Interviewer: This site on the ribosomal silencing factor RsfS mixes greasy side chains with polar and acidic ones, spread over loops, strands and helices. How can a nanobody suit such a surface? Both chains are numbered sequentially, without an antibody numbering scheme.

The target is: MFTRNVYNLNMSKSTILENYARMVTDIASENLGEEIVLLDTGEISLFSEFSILITGQTDRHLESLSQKIMREMKKSGNKIHHKEGSGKTGWILLDYFGLSVHILLDEKRNNYDLESLWSSAKEIVRIH

The starting nanobody is: QVQLVESGGGLVQAGDSLRLSCAASGRTSGLNGMGWFRQAPGKERERVASIRLDTGSTDYADSVKGRFTISRDNAKRTLYLQMNTLKPEDTAVYYCAASIAGFISYWGQGTQVTVSS

Predicted complex (target, then binder):
């Protein structure tokens, strides 16, 4: 047992995952994503301890955001678990084990009852 | 439109096994995932296990890996949680949940599991 190592290894799986989630919010912000929100969704999501909402401007912008995020996550050693949707559908879901990234057109974000689901989650980050 | 009914909870001793069931009824065709949460008194609800309905891919909380197994039967309308080597810290109300688009849209009523030392 390495007592010094145990003390220095205080990062939990949740803390590591939150760091990746924050990296995704930064990537989205740097690539003109809007209304970027990081949520603690562990009480409301079967698959994700953290969820990120990103508004994109156009079908093409949704695709560009998704590709940039996937590239940077892959560089960090995070292989995507599941991808659903497209720019054409107006809603892209990137599912990383423990972290869900939702990239949506404004109309999709407003037209679903997602605000009631998100309103019960703890908001960690918001970027205009 | 989807109803989830849990069963199989009870009082057991540490080291025992228990199998929970969740019967799903109604319009289940839109669901993309199912799973189990638990909530002990005074604690926040936590995810225990989940399964993706399209792929069969499973995931578990670290505290239960190797001891608990989530599965579905051939009818695909009943979800199970096999809980082996139970510990007092597994004491909680266990909830079945089902999701659309990765969010929980339906909850069961919960079934109590109590593990005495």
């Amino acid at each position: 047992m390495f007592t010094r190592n145990v003390y220095n290894l205080n990062m939990s799986k949740s803390t590591i995952l939150e760091n990746y989630a924050r990296m995704v919010t930064d990537i989205a912000s740097e690539n003109l994503g809007e209304e970027i929100v990081l949520l603690d969704t562990g009480e409301i999501s079967l698959f994700s301890e953290f969820s990120i909402l990103i508004t994109g401007q156009t079908d093409r912008h949704l695709e560009s955001l998704s590709q940039k995020i996937m590239r940077e996550m892959k560089k960090s050693g995070n292989k995507i678990h599941h991808k659903e949707g497209s720019g054409k559908t107006g809603w892209i879901l990137l599912d990383y084990f423990g972290l869900s990234v939702h990239i949506l057109l404004d109309e999709k974000r407003n037209n679903y009852d997602l605000e009631s689901l998100w309103s019960s989650a703890k908001e960690i980050v918001r970027i205009h | 439109q989807v109803q989830l009914v849990e069963s199989g909870g009870g009082l057991v001793q540490a080291g025992d096994s228990l199998r929970l069931s969740c019967a799903a009824s109604g319009r289940t065709s839109g669901l993309n995932g199912m799973g189990w949460f638990r909530q002990a008194p005074g604690k926040e609800r936590e995810r225990v296990a989940s399964i993706r309905l399209d792929t069969g891919s499973t995931d578990y909380a670290d505290s239960v890996k190797g001891r608990f197994t989530i599965s579905r039967d051939n009818a695909k309308r009943t979800l199970y949680l096999q809980m082996n080597t139970l510990k007092p810290e597994d004491t909680a109300v266990y909830y079945c949940a089902a999701s659309i688009a990765g969010f929980i849209s339906y909850w069961g009523q919960g079934t109590q599991v109590t593990v005495s030392s």

Designer: Its initial placement is uncertain. All structures and outcomes here are computed, not measured, with binding changes reflecting how a structure prediction model rates each variant's interface.

Interviewer: What does S105G do in the nanobody's CDR3?

Designer: It gives a better predicted binder, which becomes the working design. A credible pose emerges, with G105 grazing target L117. So light a touch explains little, but glycine's flexibility may help the loop settle.

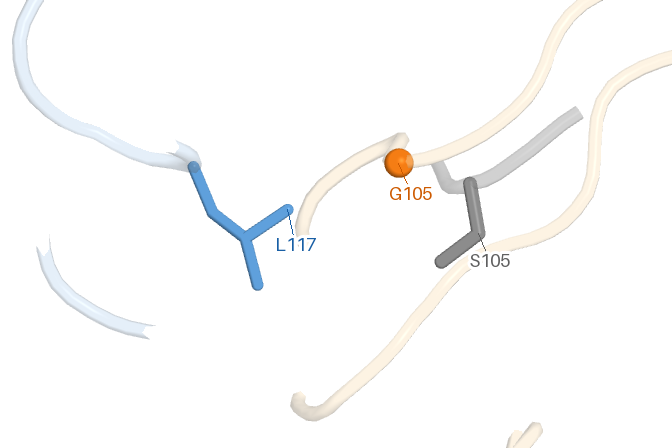
S105G beside target L117, with the old side chain gray, the new one orange and target residues blue. In every panel, a dashed line is a polar contact in that particular model; the text goes by what most predictions agree on, which may be fewer bonds.

Interviewer: And A97S with A101L, both in CDR3?

Designer: The modelled interface deteriorates. In the working design, A97 brushes target L46 and A101 rests on target W91. The mutant has no reliable placement, and neither substitution can be blamed individually.

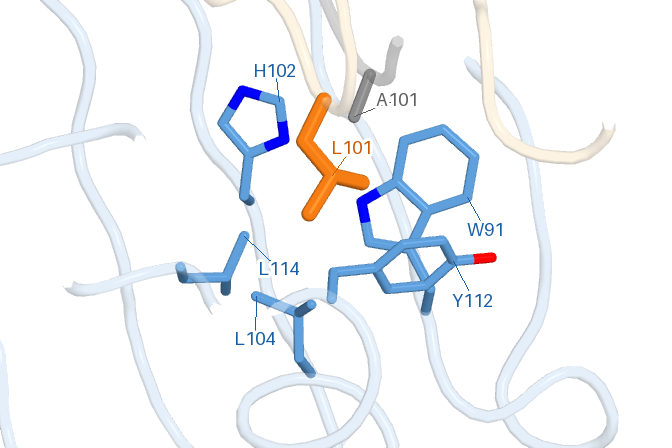
A101L with target W91, H102, L104, Y112 and L114.

Interviewer: What about S99Y in the same loop?

Designer: It is a much poorer predicted binder. The small serine sits against target L46, and with tyrosine the pose becomes uncertain. I infer that there is too little room for a ring.

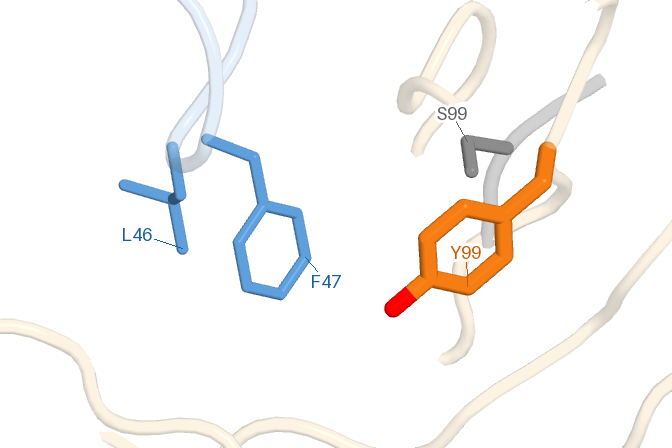
S99Y with target L46 and F47.

Interviewer: Suppose S99N comes with F103L, also in CDR3?

Designer: The modelled interface deteriorates sharply, leaving no dependable pose. Besides S99's contact with target L46, this disturbs F103, which nestles among target T41, I44, S51, H102, L117 and W118. Leucine keeps the greasiness without the flat ring, though either substitution could be responsible.

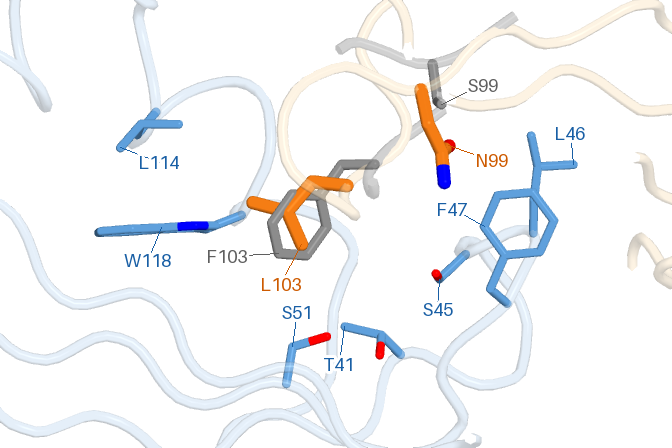
F103L and S99N with target T41, S45, L46, F47, S51, L114 and W118.

Interviewer: How does S50Y fare in CDR2?

Designer: The modelled interface improves, so this is the new working design. Serine meets only target L46, while tyrosine also reaches F47, plausibly covering more of that hydrophobic pair. Elsewhere, binder N32 gains contact with F47, and binder R47 now hydrogen bonds to the backbone of target G42 and S45.

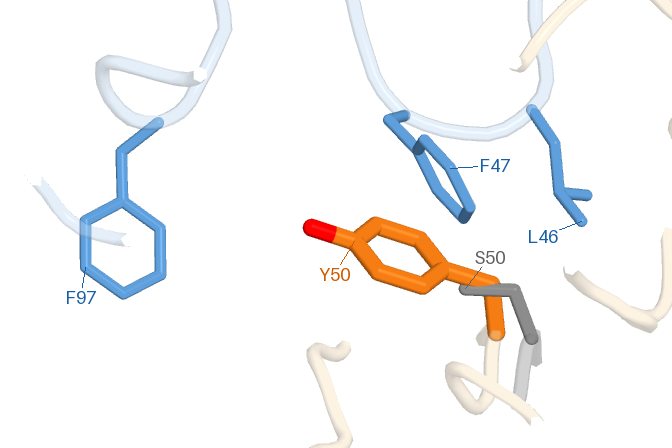
S50Y with target L46, F47 and F97.

Interviewer: What happens with Y50S plus F103Y?

Designer: That makes a far poorer predicted binder, with no settled pose. It removes the tyrosine covering target L46 and F47, and adds a hydroxyl to the ring lying against target L117 and W118. The two effects cannot be separated.

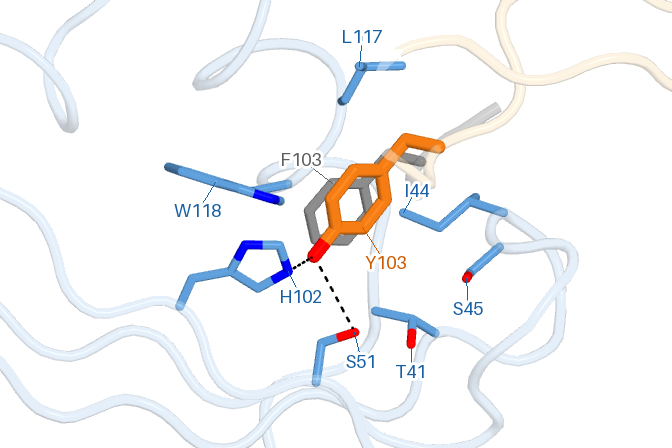
F103Y with target T41, I44, S45, S51, H102, L117 and W118.

Interviewer: And F103A alone?

Designer: The modelled interface deteriorates greatly, and the placement becomes doubtful. Alanine's methyl group cannot span target I44, S51, H102, L117 and W118 as phenylalanine does, which suggests that the ring is an anchor.

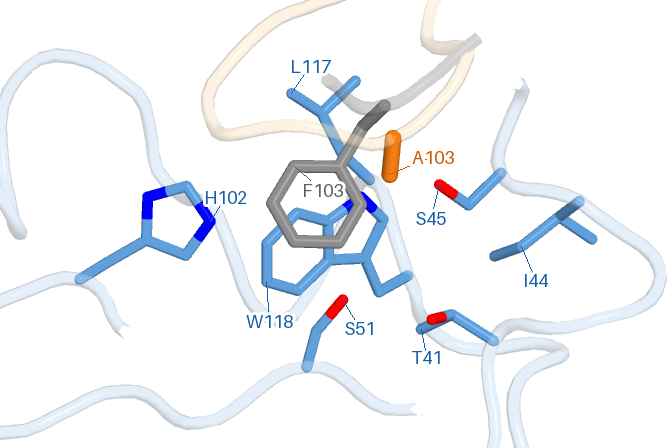
F103A with target T41, I44, S45, S51, H102, L117 and W118.

Interviewer: What about F103Q?

Designer: This too is a much poorer predicted binder without a trustworthy pose. Glutamine offers more length than alanine, but its polar amide is probably a poor replacement for a ring among target I44, L117 and W118.

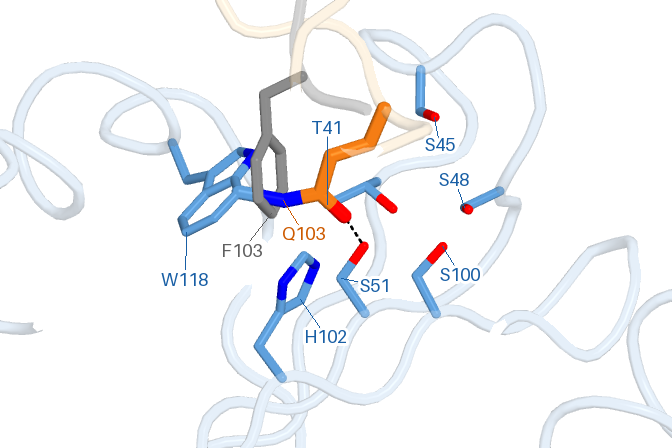
F103Q with target T41, S45, S48, S51, S100, H102 and W118.

Interviewer: In CDR1, what comes of M34P with G35V?

Designer: The modelled interface deteriorates severely. Both original residues only skim target L46, so those contacts hardly explain why the pose dissolves. Proline restricts the backbone and valine adds bulk, and either might distort the nanobody locally.

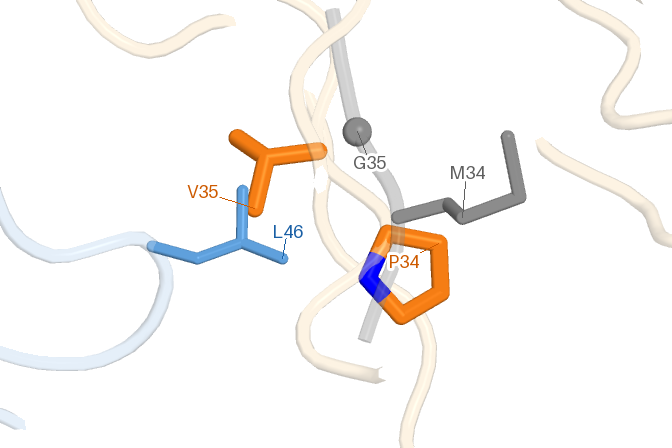
G35V and M34P, laid onto the working design's pose, with target L46.

Interviewer: And G35A together with F103W?

Designer: The result is a far poorer predicted binder that cannot be placed reliably. Alanine adds a methyl where glycine grazes target L46, and tryptophan enlarges the ring beside target H102 and W118. Crowding at either position is plausible.

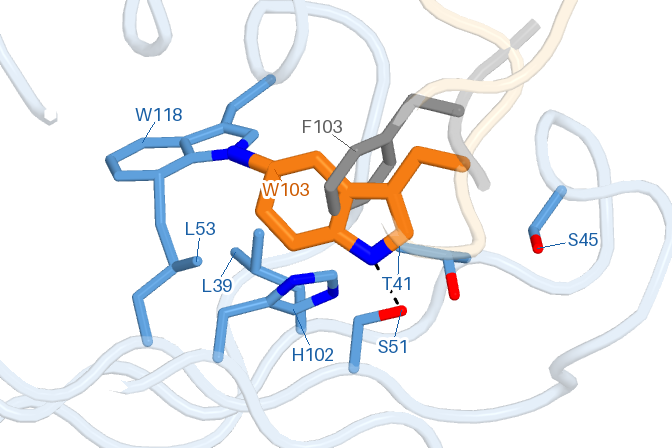
F103W with target L39, T41, S45, S51, L53, H102 and W118.

Interviewer: What does F103Y do alongside its neighbour I104T?

Designer: The modelled interface deteriorates markedly, with no clear pose remaining. I104 lies against target I44, S45 and L46 and makes a backbone hydrogen bond with I44. Both substitutions bring hydroxyls into largely greasy contacts, which may be costly, but neither is isolated.

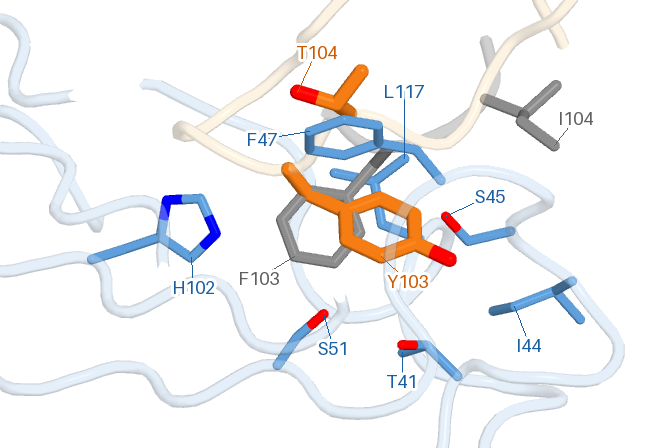
F103Y and I104T with target T41, I44, S45, F47, S51, H102 and L117.

Interviewer: How about A97V with I104V?

Designer: This is a better predicted binder, and both substitutions enter the working design. V97 lightly touches target L46, where A97 by now has no consistent contact. V104 keeps the backbone bond and packing with target I44 but gives up S45 and L46, while binder F103 loses I44. These contacts do not explain the gain, and neither valine earns sole credit.

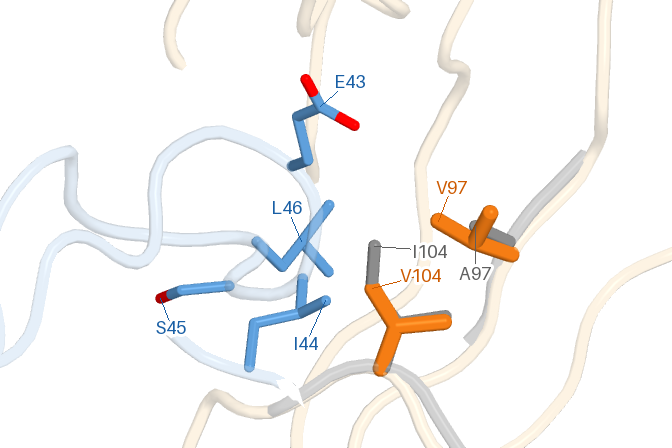
I104V and A97V with target E43, I44, S45 and L46.

Interviewer: What if D54N in CDR2 accompanies F103Y?

Designer: It is a substantially poorer predicted binder, and the pose is no longer credible. D54 hydrogen bonds to target H82 but sits near the like-charged E84. Asparagine would remove that repulsion, yet any benefit could be masked by altering the ring against target H102 and W118. F103Y is a suspect, though it never appears alone.

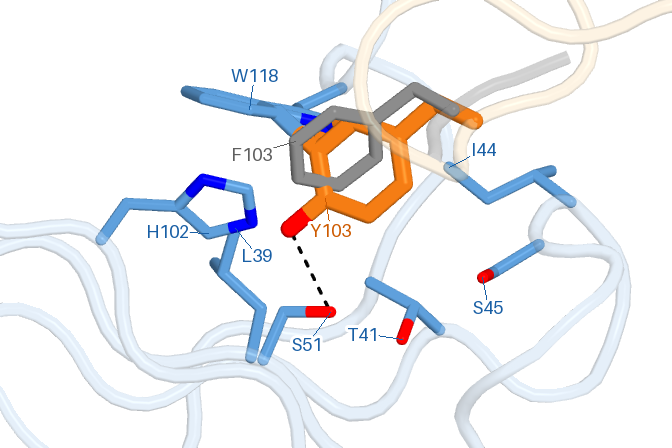
F103Y with target L39, T41, I44, S45, S51, H102 and W118.

Interviewer: And two CDR3 leucines, V97L and S99L?

Designer: The modelled interface deteriorates heavily, leaving the placement unresolved. V97 brushes target L46 and S99 presses against it. Leucine matches that residue chemically, but both side chains grow, so the outcome fits the idea of limited space, as with S99Y.

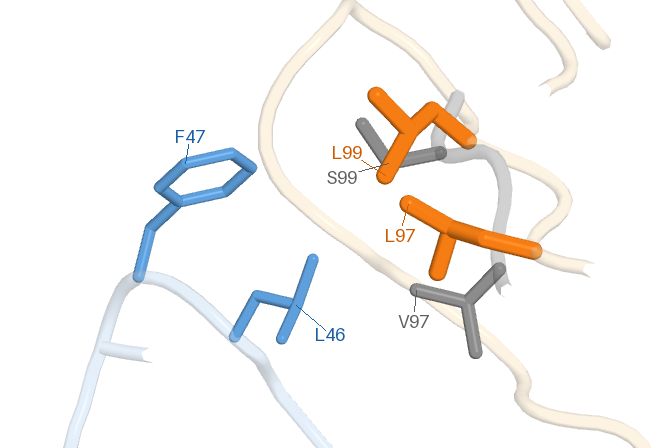
S99L and V97L with target L46 and F47.

Interviewer: What about M34K combined with A101L?

Designer: The modelled interface improves, and the working design takes both. K34 grazes target L46 just as methionine does. L101 keeps alanine's contact with target W91 and extends to L114, while binder F103 picks up target T41, I44 and S45. Added hydrophobic coverage is a plausible reason, but A101L also appears in the poorer mutant with A97S, so its value may depend on its surroundings.

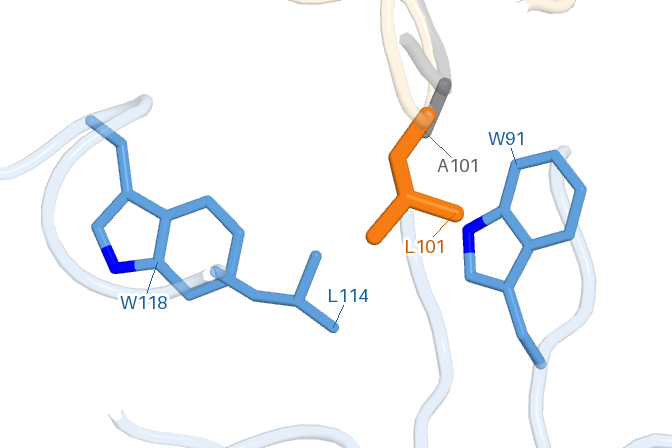
A101L with target W91, L114 and W118.

Interviewer: What does G35P do by itself?

Designer: It yields a much poorer predicted binder with no convincing pose. Glycine's faint contact with target L46 says little about why. Since the mutants carrying valine or alanine here also fare badly, this position may need glycine's small size or backbone freedom.

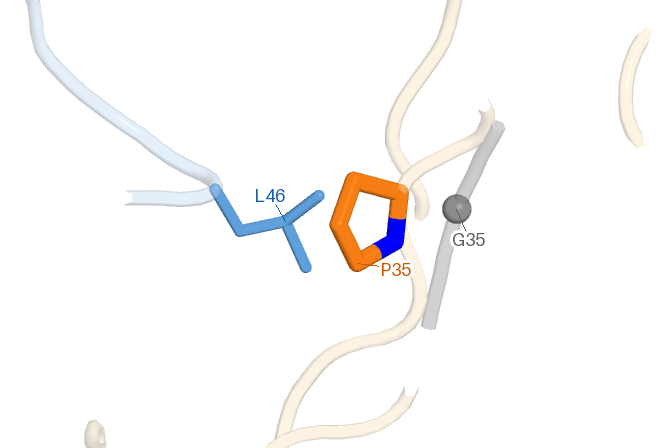
G35P, laid onto the working design's pose, with target L46.

Interviewer: And R52K in CDR2 with G102D in CDR3?

Designer: The modelled interface deteriorates steeply, and the pose becomes unreliable. R52 lies against target F47 and H82 and forms a salt bridge with D95. G102 hydrogen bonds through its backbone to target S45 and L46. Lysine keeps the charge but loses arginine's flat guanidinium, while aspartate adds bulk and charge at a close approach. Either could matter.

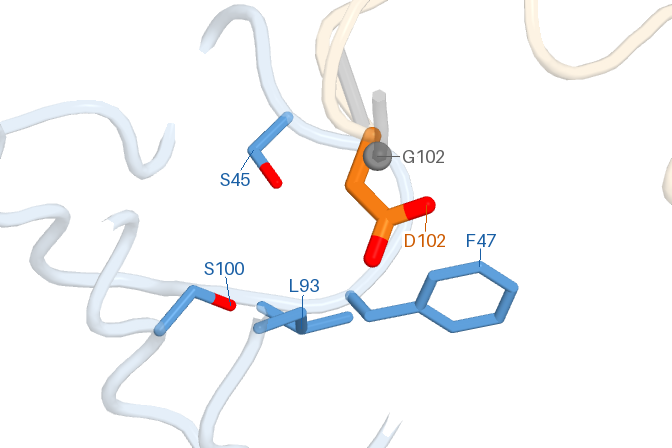
G102D with target S45, F47, L93 and S100.

Interviewer: Which design is best overall?

Designer: The one carrying M34K, S50Y, A97V, A101L, I104V and S105G. It is a far better predicted binder than the start, and its interface is modelled with confidence.

Its sequence is: QVQLVESGGGLVQAGDSLRLSCAASGRTSGLNGKGWFRQAPGKERERVAYIRLDTGSTDYADSVKGRFTISRDNAKRTLYLQMNTLKPEDTAVYYCVASILGFVGYWGQGTQVTVSS

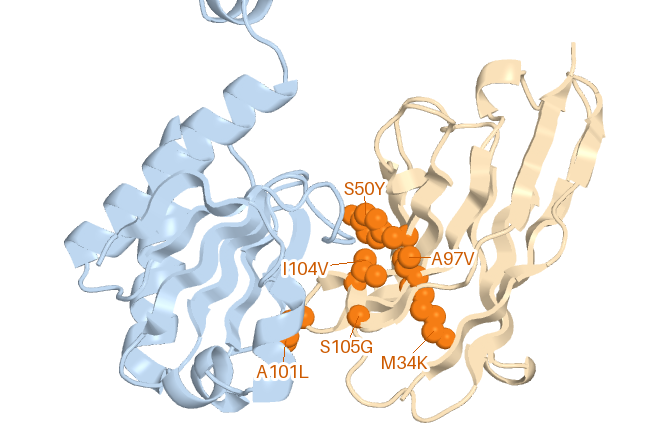
The final complex, with the target pale blue, the binder pale orange and side chains that differ from the start as orange spheres.

Interviewer: So what does this target want from a binder?

Designer: The predictions favor phenylalanine at binder position 103, nestled against target residues including I44, L53, H102, L117 and W118. Nearby, they favor aliphatic side chains, with binder I100 on target L117, L101 on W91 and L114, and V104 on I44.

They also favor enclosing the target loop that carries L46 and F47. Binder Y50 covers that pair, framework F37 meets L46, and R47, G102 and V104 hydrogen bond to the loop's backbone. Polar support comes from binder R52 pairing with target D95, N32 bonding to E84, and D54 bonding to H82.

The clearest things to avoid, according to the predictions, are alanine or glutamine at binder 103, tyrosine at 99 and proline at 35. Paired substitutions add weaker warnings against other replacements at those positions, and against changing R52 and G102 together. For this target, the predictions favor a well-fitted aromatic anchor, hydrophobic cover around it, and small residues where the binder closes around target L46.